# A minibinder at the surface of a bacterial peptidyl-prolyl cis-trans isomerase

The target is a bacterial peptidyl-prolyl cis-trans isomerase: MPKQAILHTNRGAITVDLFPDHAPETVANFTGLATGEKSYDDGRGRSGPFYDGLVFHRIIDGFMIQGGCPTGTGTGGPGYTFKDEPHPELTFDKPYLLAMANAGPGTNGSQFFITVGKTPWLNFKHTIFGEVADQAGREIVDAIGKAPTGPGDRPLEDVVIERLEVVDN

The starting minibinder is: MEEKLVYKDKDFNFKIYLLEDGRFKIVYGDGDDYEPFVMKLDEDMDDSQLKWFRSILESFEKR

None of these binders has been made or assayed, and all structures and binding effects are computed predictions.

## Aromatic contacts and their polar surroundings

The first design combines Phe12→Tyr, in a binder loop, with Phe37→Tyr, on the fourth strand, and is predicted to bind much more weakly than the starting binder, which serves as the reference until a design improves on it. Phe12 originally sits in a pocket formed by the target's Phe63, Met64, Gln66, Phe113, Leu122 and His126, while Phe37 rests on target Pro120. The variant cannot be placed reliably. A hydroxyl may be hard to bury in this largely nonpolar pocket, though either substitution could be responsible.

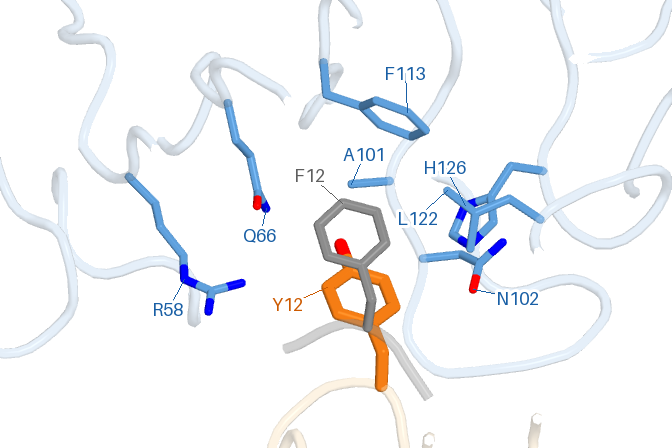
Phe12→Tyr overlaid on the reference pose, with the old side chain gray, the new one orange and target residues, including Gln66, Phe113 and His126, blue. In every panel, a dashed line is a polar contact in that particular model; the text follows the consensus of the predictions, so the two can differ.

Tyr34→Glu in a loop, together with Trp52→Lys in the helix, is strongly disfavored by the calculation. In the reference, Tyr34 lies against target Lys125 and Trp52 covers the target's Ile60, Phe63 and Trp121. No dependable binding mode emerges. Lysine's charge seems poorly suited to that hydrophobic patch, but its effect is not isolated.

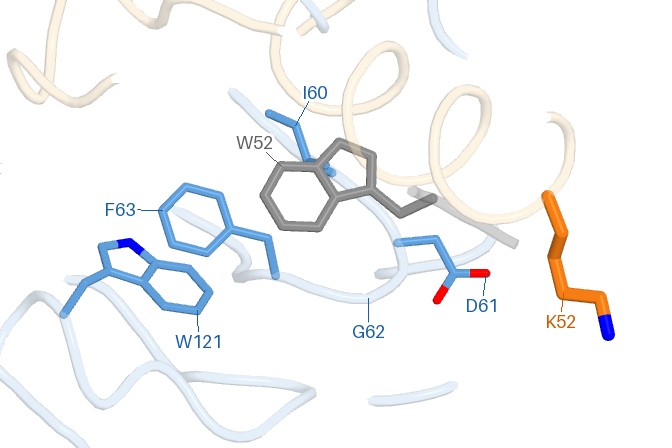
Trp52→Lys overlaid on the reference pose, near target Ile60, Phe63 and Trp121.

Asp46→Arg, in the loop before the helix, is predicted to be very harmful. The aspartate only grazes target Val116, yet with arginine the binder's placement becomes uncertain. So slight a contact does not explain the result.

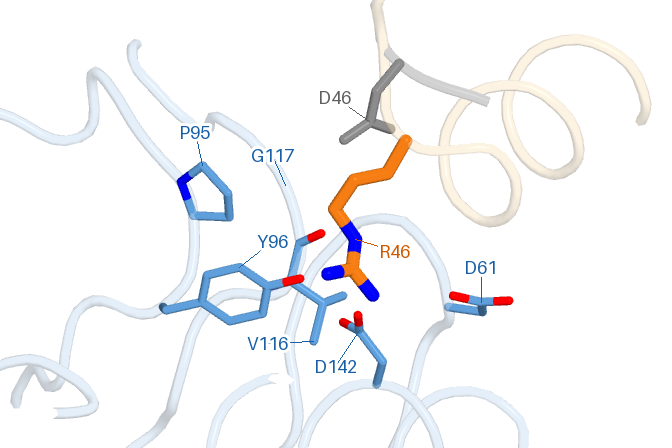
Asp46→Arg overlaid on the reference pose, near target Pro95, Tyr96 and Val116.

On the first strand, Asp9→Ser gives a design predicted to bind far more weakly. Asp9 forms a salt bridge with target Arg58, whereas the shorter, neutral serine finds no lasting partner. Binder Lys10 also leaves target Gly152. The lost charge pair is the likely cost, and new packing of binder Phe14 on target Leu122 does not repay it.

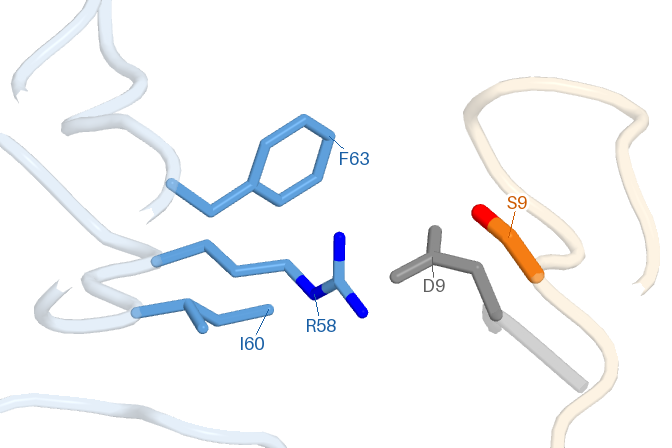
Asp9→Ser beside the target's Arg58, Ile60 and Phe63.

The loop substitutions Lys10→Gln and Asp46→Leu are, as a pair, strongly disfavored by the calculation. Lys10 lies along the target's Arg58 and Gly152 in the reference, and Asp46 is at the fringe of the interface. The variant has no trustworthy pose, so the loss cannot be traced to either site.

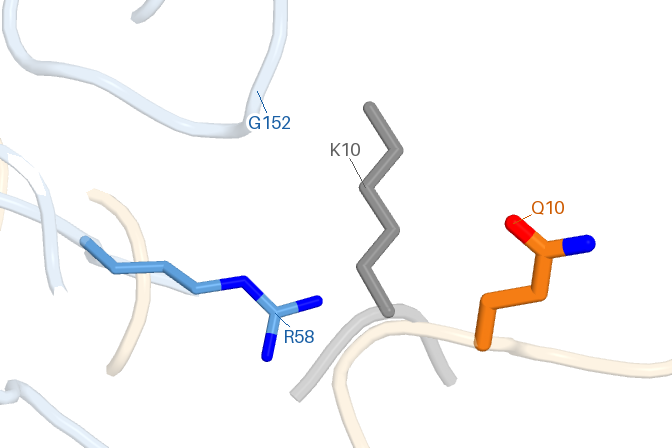
Lys10→Gln overlaid on the reference pose, near target Arg58 and Gly152.

## The pocket loop and the binder's sheet

Phe12→Glu is predicted to be very harmful. The ring's packing in the pocket disappears, and glutamate makes no steady contact in its place, probably because a carboxylate is costly to withdraw from water into nonpolar surroundings. A new salt bridge between binder Lys51 and target Asp61 is not enough to compensate.

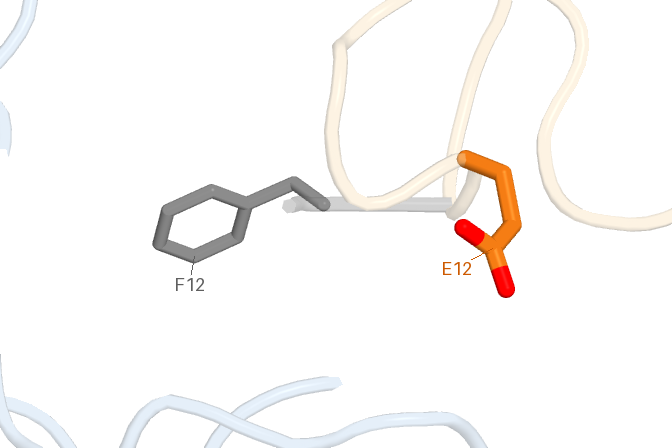
Phe12→Glu with the old binder overlaid on the new pose, and no target residue close enough to draw.

With Tyr7→Trp on the first strand and Phe12→Ile in the loop, the binder is predicted to bind much more weakly. Tryptophan packs against target Ile60, which tyrosine only brushed. Isoleucine keeps the target's Phe63, Met64, Phe113 and His126 but loses Gln66 and Leu122. A poorer fit in the pocket may contribute, as may the added bulk at position 7.

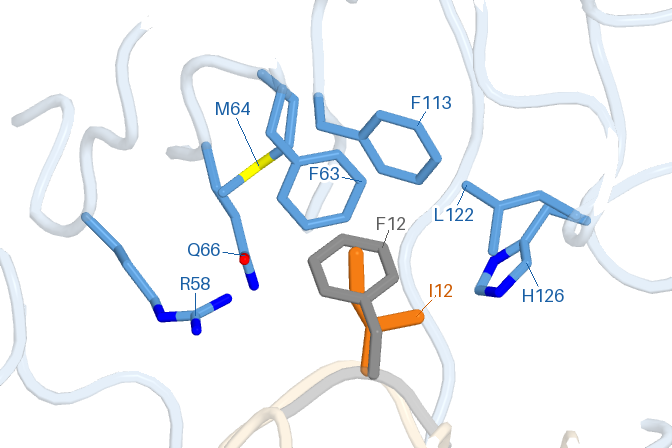
Phe12→Ile among the target's Phe63, Met64, Phe113 and His126.

Tyr34→Phe is predicted to be harmless, but it offers no advantage and is not kept. Either ring lies against target Lys125, which suggests that the tyrosine hydroxyl adds little here.

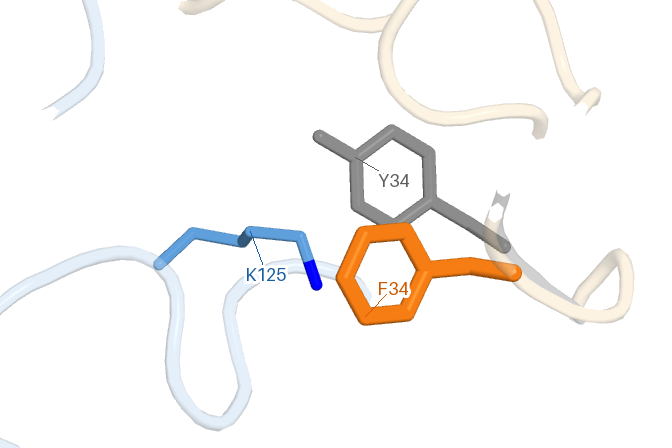
Tyr34→Phe next to the target's Lys125.

Tyr7→Gly combined with Lys10→Tyr is heavily disfavored by the calculation. Position 7 gives up its light touch on target Arg58 and Ile60, position 10 gives up target Arg58 and Gly152, and neither new residue holds a contact. Glycine may also loosen the strand, since it tends to destabilize β-sheets, but the two effects cannot be separated.

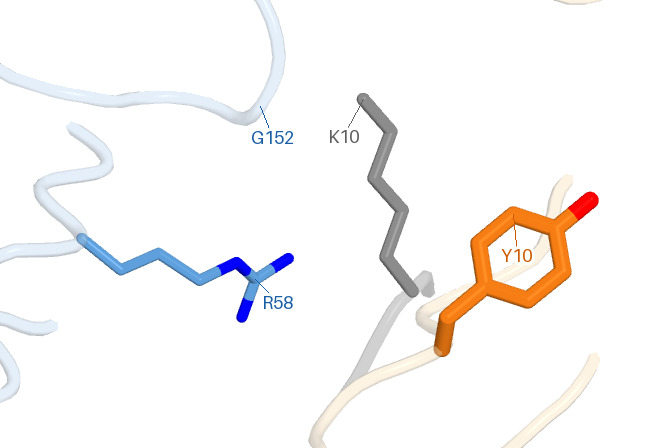
Lys10→Tyr with the target's Arg58 and Gly152.

On the second strand, Phe14→Leu is predicted to be harmful. Phenylalanine packs against the target's Phe63 and Trp121, while leucine only skims Trp121 and Leu122. Although binder Phe53 gains contact with target Trp121, this spot appears to need the reach and flat face of a ring.

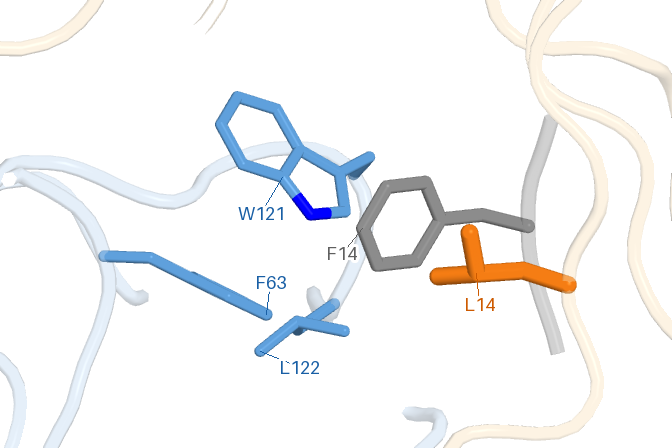
Phe14→Leu near the target's Phe63, Trp121 and Leu122.

A design carrying Tyr7→Leu and Phe12→Tyr is predicted to bind far more weakly. It alters both a glancing contact with target Arg58 and Ile60 and the occupant of the pocket, and no reliable complex results. Both designs with Tyr12 behave this way, which casts suspicion on the hydroxyl, although each carries a second substitution.

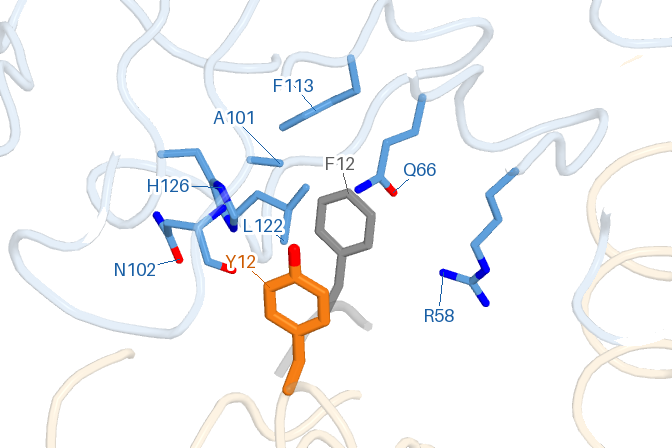
Phe12→Tyr overlaid on the reference pose, near target Gln66, Ala101, Asn102 and Phe113.

Phe12→Asn is disfavored by the calculation. Asparagine hydrogen-bonds to target Gln66 and the backbone of target Asn102, and touches the target's Ala101 and His126. Binder Asp11 adds hydrogen bonds to target His57 and Gln66. However, the ring's packing against the target's Phe63, Met64, Phe113 and Leu122 is gone. Polar bonds at the rim apparently cannot replace a filled hydrophobic interior.

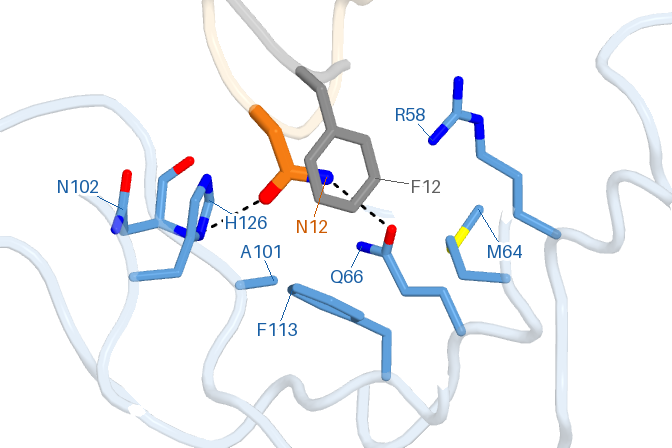
Phe12→Asn with the target's Gln66, Ala101, Asn102 and His126.

## The helix and the loop before it

Trp52→Arg is predicted to be severely harmful. The indole's cover over target Ile60, Phe63 and Trp121 is removed, and the binder no longer settles into a credible pose. Because this substitution stands alone, it supports the earlier inference that a charged side chain does not suit the patch.

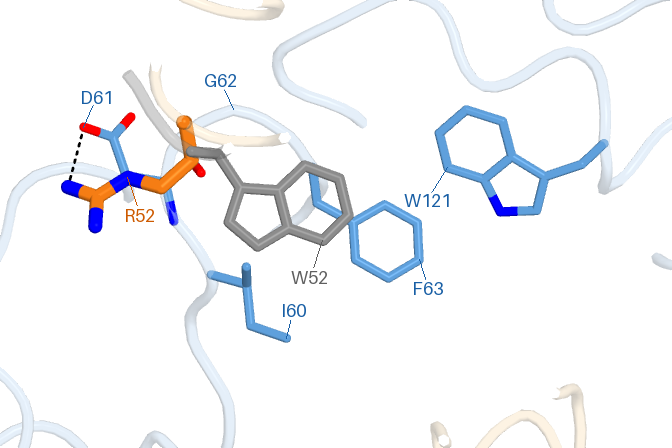
Trp52→Arg with the target's Ile60, Asp61, Phe63 and Trp121.

Tyr34→Glu paired with Trp52→Phe is predicted to bind more tightly, and this design becomes the reference. Glu34 replaces ring packing on target Lys125 with a salt bridge. Phe52 retains the target's Ile60, Phe63 and Trp121 and adds Gly62. Nearby, binder Ser48 meets target Gly62 and binder Lys51 pairs with target Asp61, so the smaller ring may let the helix sit closer. Neither substitution can take sole credit, but Glu34 was also present in the Lys52 design, so the gap between those two designs comes from position 52.

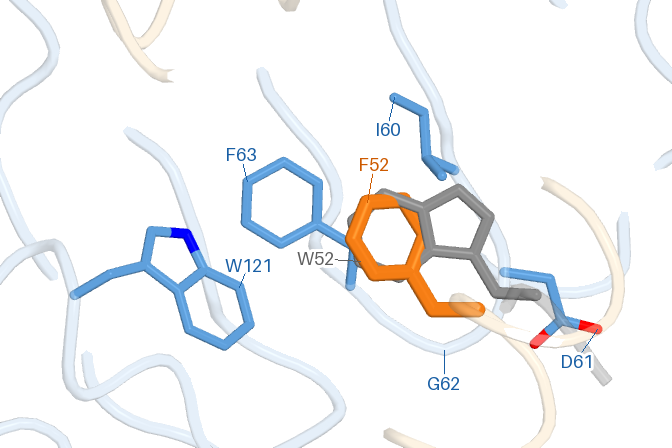
Trp52→Phe with the target's Ile60, Gly62, Phe63 and Trp121.

Against this new reference, Asp46→Tyr is strongly disfavored by the calculation. Aspartate scarcely reaches target Lys118, whereas tyrosine packs on both it and target Pro95. Meanwhile binder Ser48 loses target Gly62, and binder Phe14 loses target Leu122. These shifts do not clearly account for so large a loss. Since every design replacing Asp46 fares badly, the aspartate may serve the binder's own structure, perhaps by stabilizing the start of the helix.

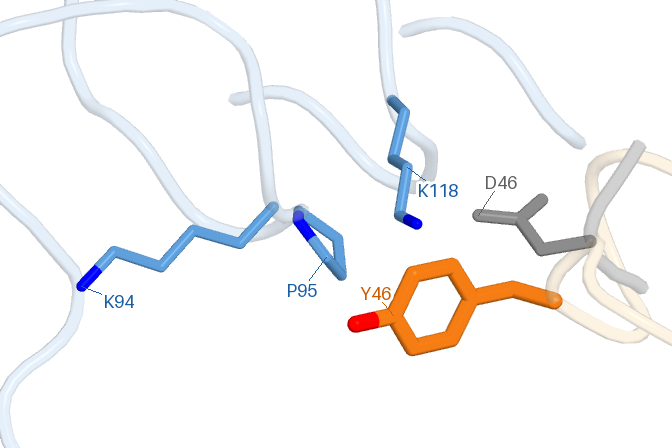
Asp46→Tyr beside the target's Lys94, Pro95 and Lys118.

After Phe52→Asn, the binder is predicted to bind much more weakly. The ring that spanned target Ile60, Gly62, Phe63 and Trp121 gives way to a small amide, and the complex is no longer well defined. Asparagine is neutral, so the fault it shares with lysine and arginine is probably the lack of a broad nonpolar face.

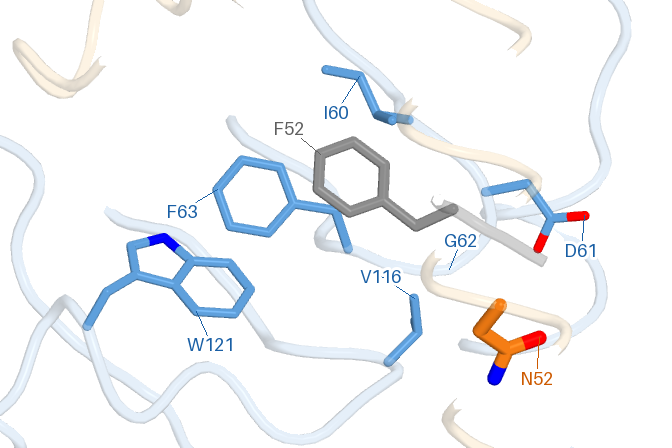
Phe52→Asn with the target's Ile60, Phe63, Val116 and Trp121.

## The pocket and its polar rim

Phe12→Ile, now on its own, is predicted to be harmful. Isoleucine still touches the target's Phe63, Met64, Phe113 and Leu122 but loses His126, which binder Tyr28 engages instead. Hydrophobicity alone seems insufficient, and branching next to the backbone may restrict how the side chain enters the pocket.

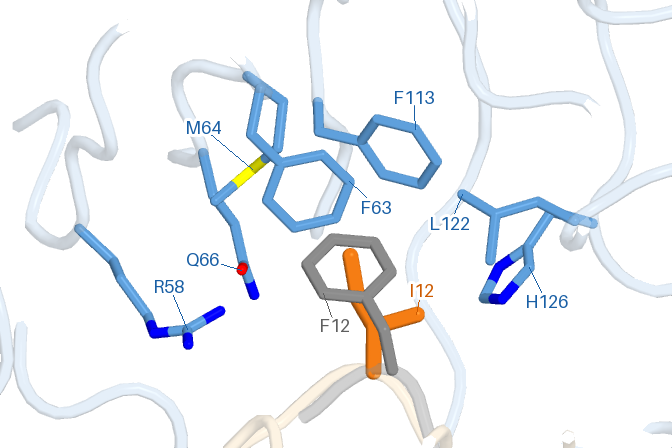
Phe12→Ile with the target's Phe63, Met64, Leu122 and His126.

Phe12→Leu is favored by the calculation and is carried into the reference. Leucine keeps the target's Phe63, Met64, Phe113 and His126, exchanges Leu122 for Ala101, and hydrogen-bonds to His126 through its own backbone. Binder Asp11 gains a hydrogen bond to target Gln66 and a backbone-to-backbone bond with target Asn102. Leucine and isoleucine are isomers, so their opposite outcomes point to shape. Branching one carbon farther out may let the loop seat against the rim while the pocket stays filled.

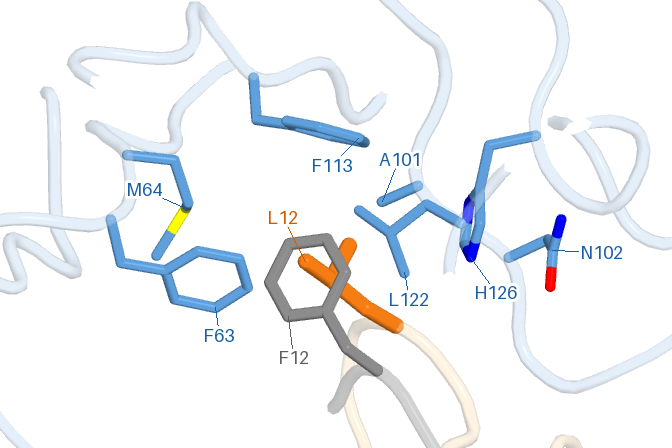
Phe12→Leu among the target's Phe63, Met64, Ala101, Phe113 and His126.

At the adjacent loop position, Asp11→Gln is predicted to be helpful and joins the reference. Glutamine preserves the packing on target Arg58 and the hydrogen bond to target Gln66. It gives up the backbone bond with target Asn102, but hydrogen-bonds to target His57 and touches target Gly74. Its extra length, and an amide that both donates and accepts hydrogen bonds, plausibly match this rim better.

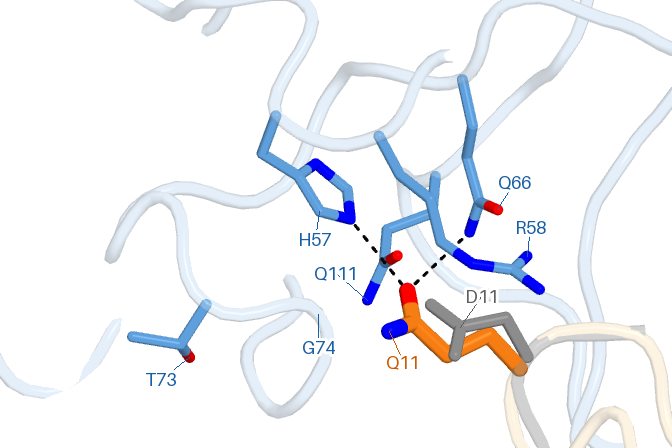
Asp11→Gln with the target's His57, Arg58, Gln66 and Gly74.

## The interface as a whole

The best design carries Asp11→Gln, Phe12→Leu, Tyr34→Glu and Trp52→Phe, and is predicted to bind much more tightly than the starting binder: MEEKLVYKDKQLNFKIYLLEDGRFKIVYGDGDDEEPFVMKLDEDMDDSQLKFFRSILESFEKR

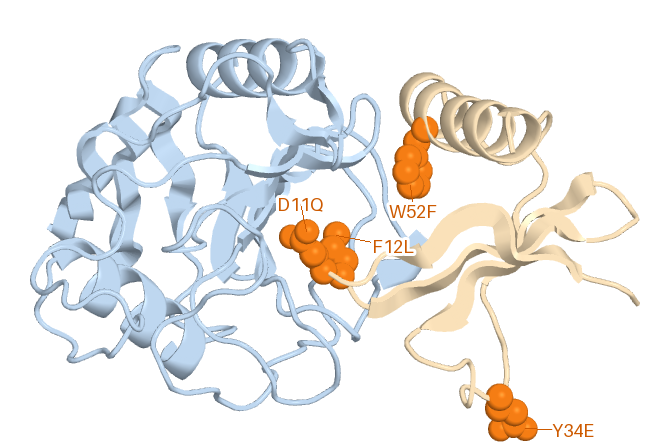
The final complex, with the target pale blue, the binder pale orange and the side chains that differ from the start as orange spheres.

The predictions favor a binder anchored at two adjoining hydrophobic sites. Binder position 12 fills the pocket lined by target Phe63, Met64, Phe113 and His126, where leucine does better than phenylalanine, and isoleucine, asparagine and especially glutamate do worse. Binder positions 14 and 52 cover the surface around target Phe63 and Trp121, and aromatic rings are preferred at both, with phenylalanine in the best design.

Around these anchors, the calculation favors matched polar groups: binder Asp9 opposite target Arg58, and binder Gln11 reaching target His57 and Gln66. The final model also pairs binder Lys51 with target Asp61. Target Lys125 pairs there with binder Asp33 instead of Glu34, so that particular salt bridge may be interchangeable.

The predictions argue against charged or small polar side chains at binder positions 12 and 52, against trading Phe14 for leucine, and against replacing Asp9 or Asp46, even though Asp46 hardly meets the target. Tyrosine at position 12 and substitutions at binder positions 7, 10 and 37 also call for caution, although they appear only in designs with two changes.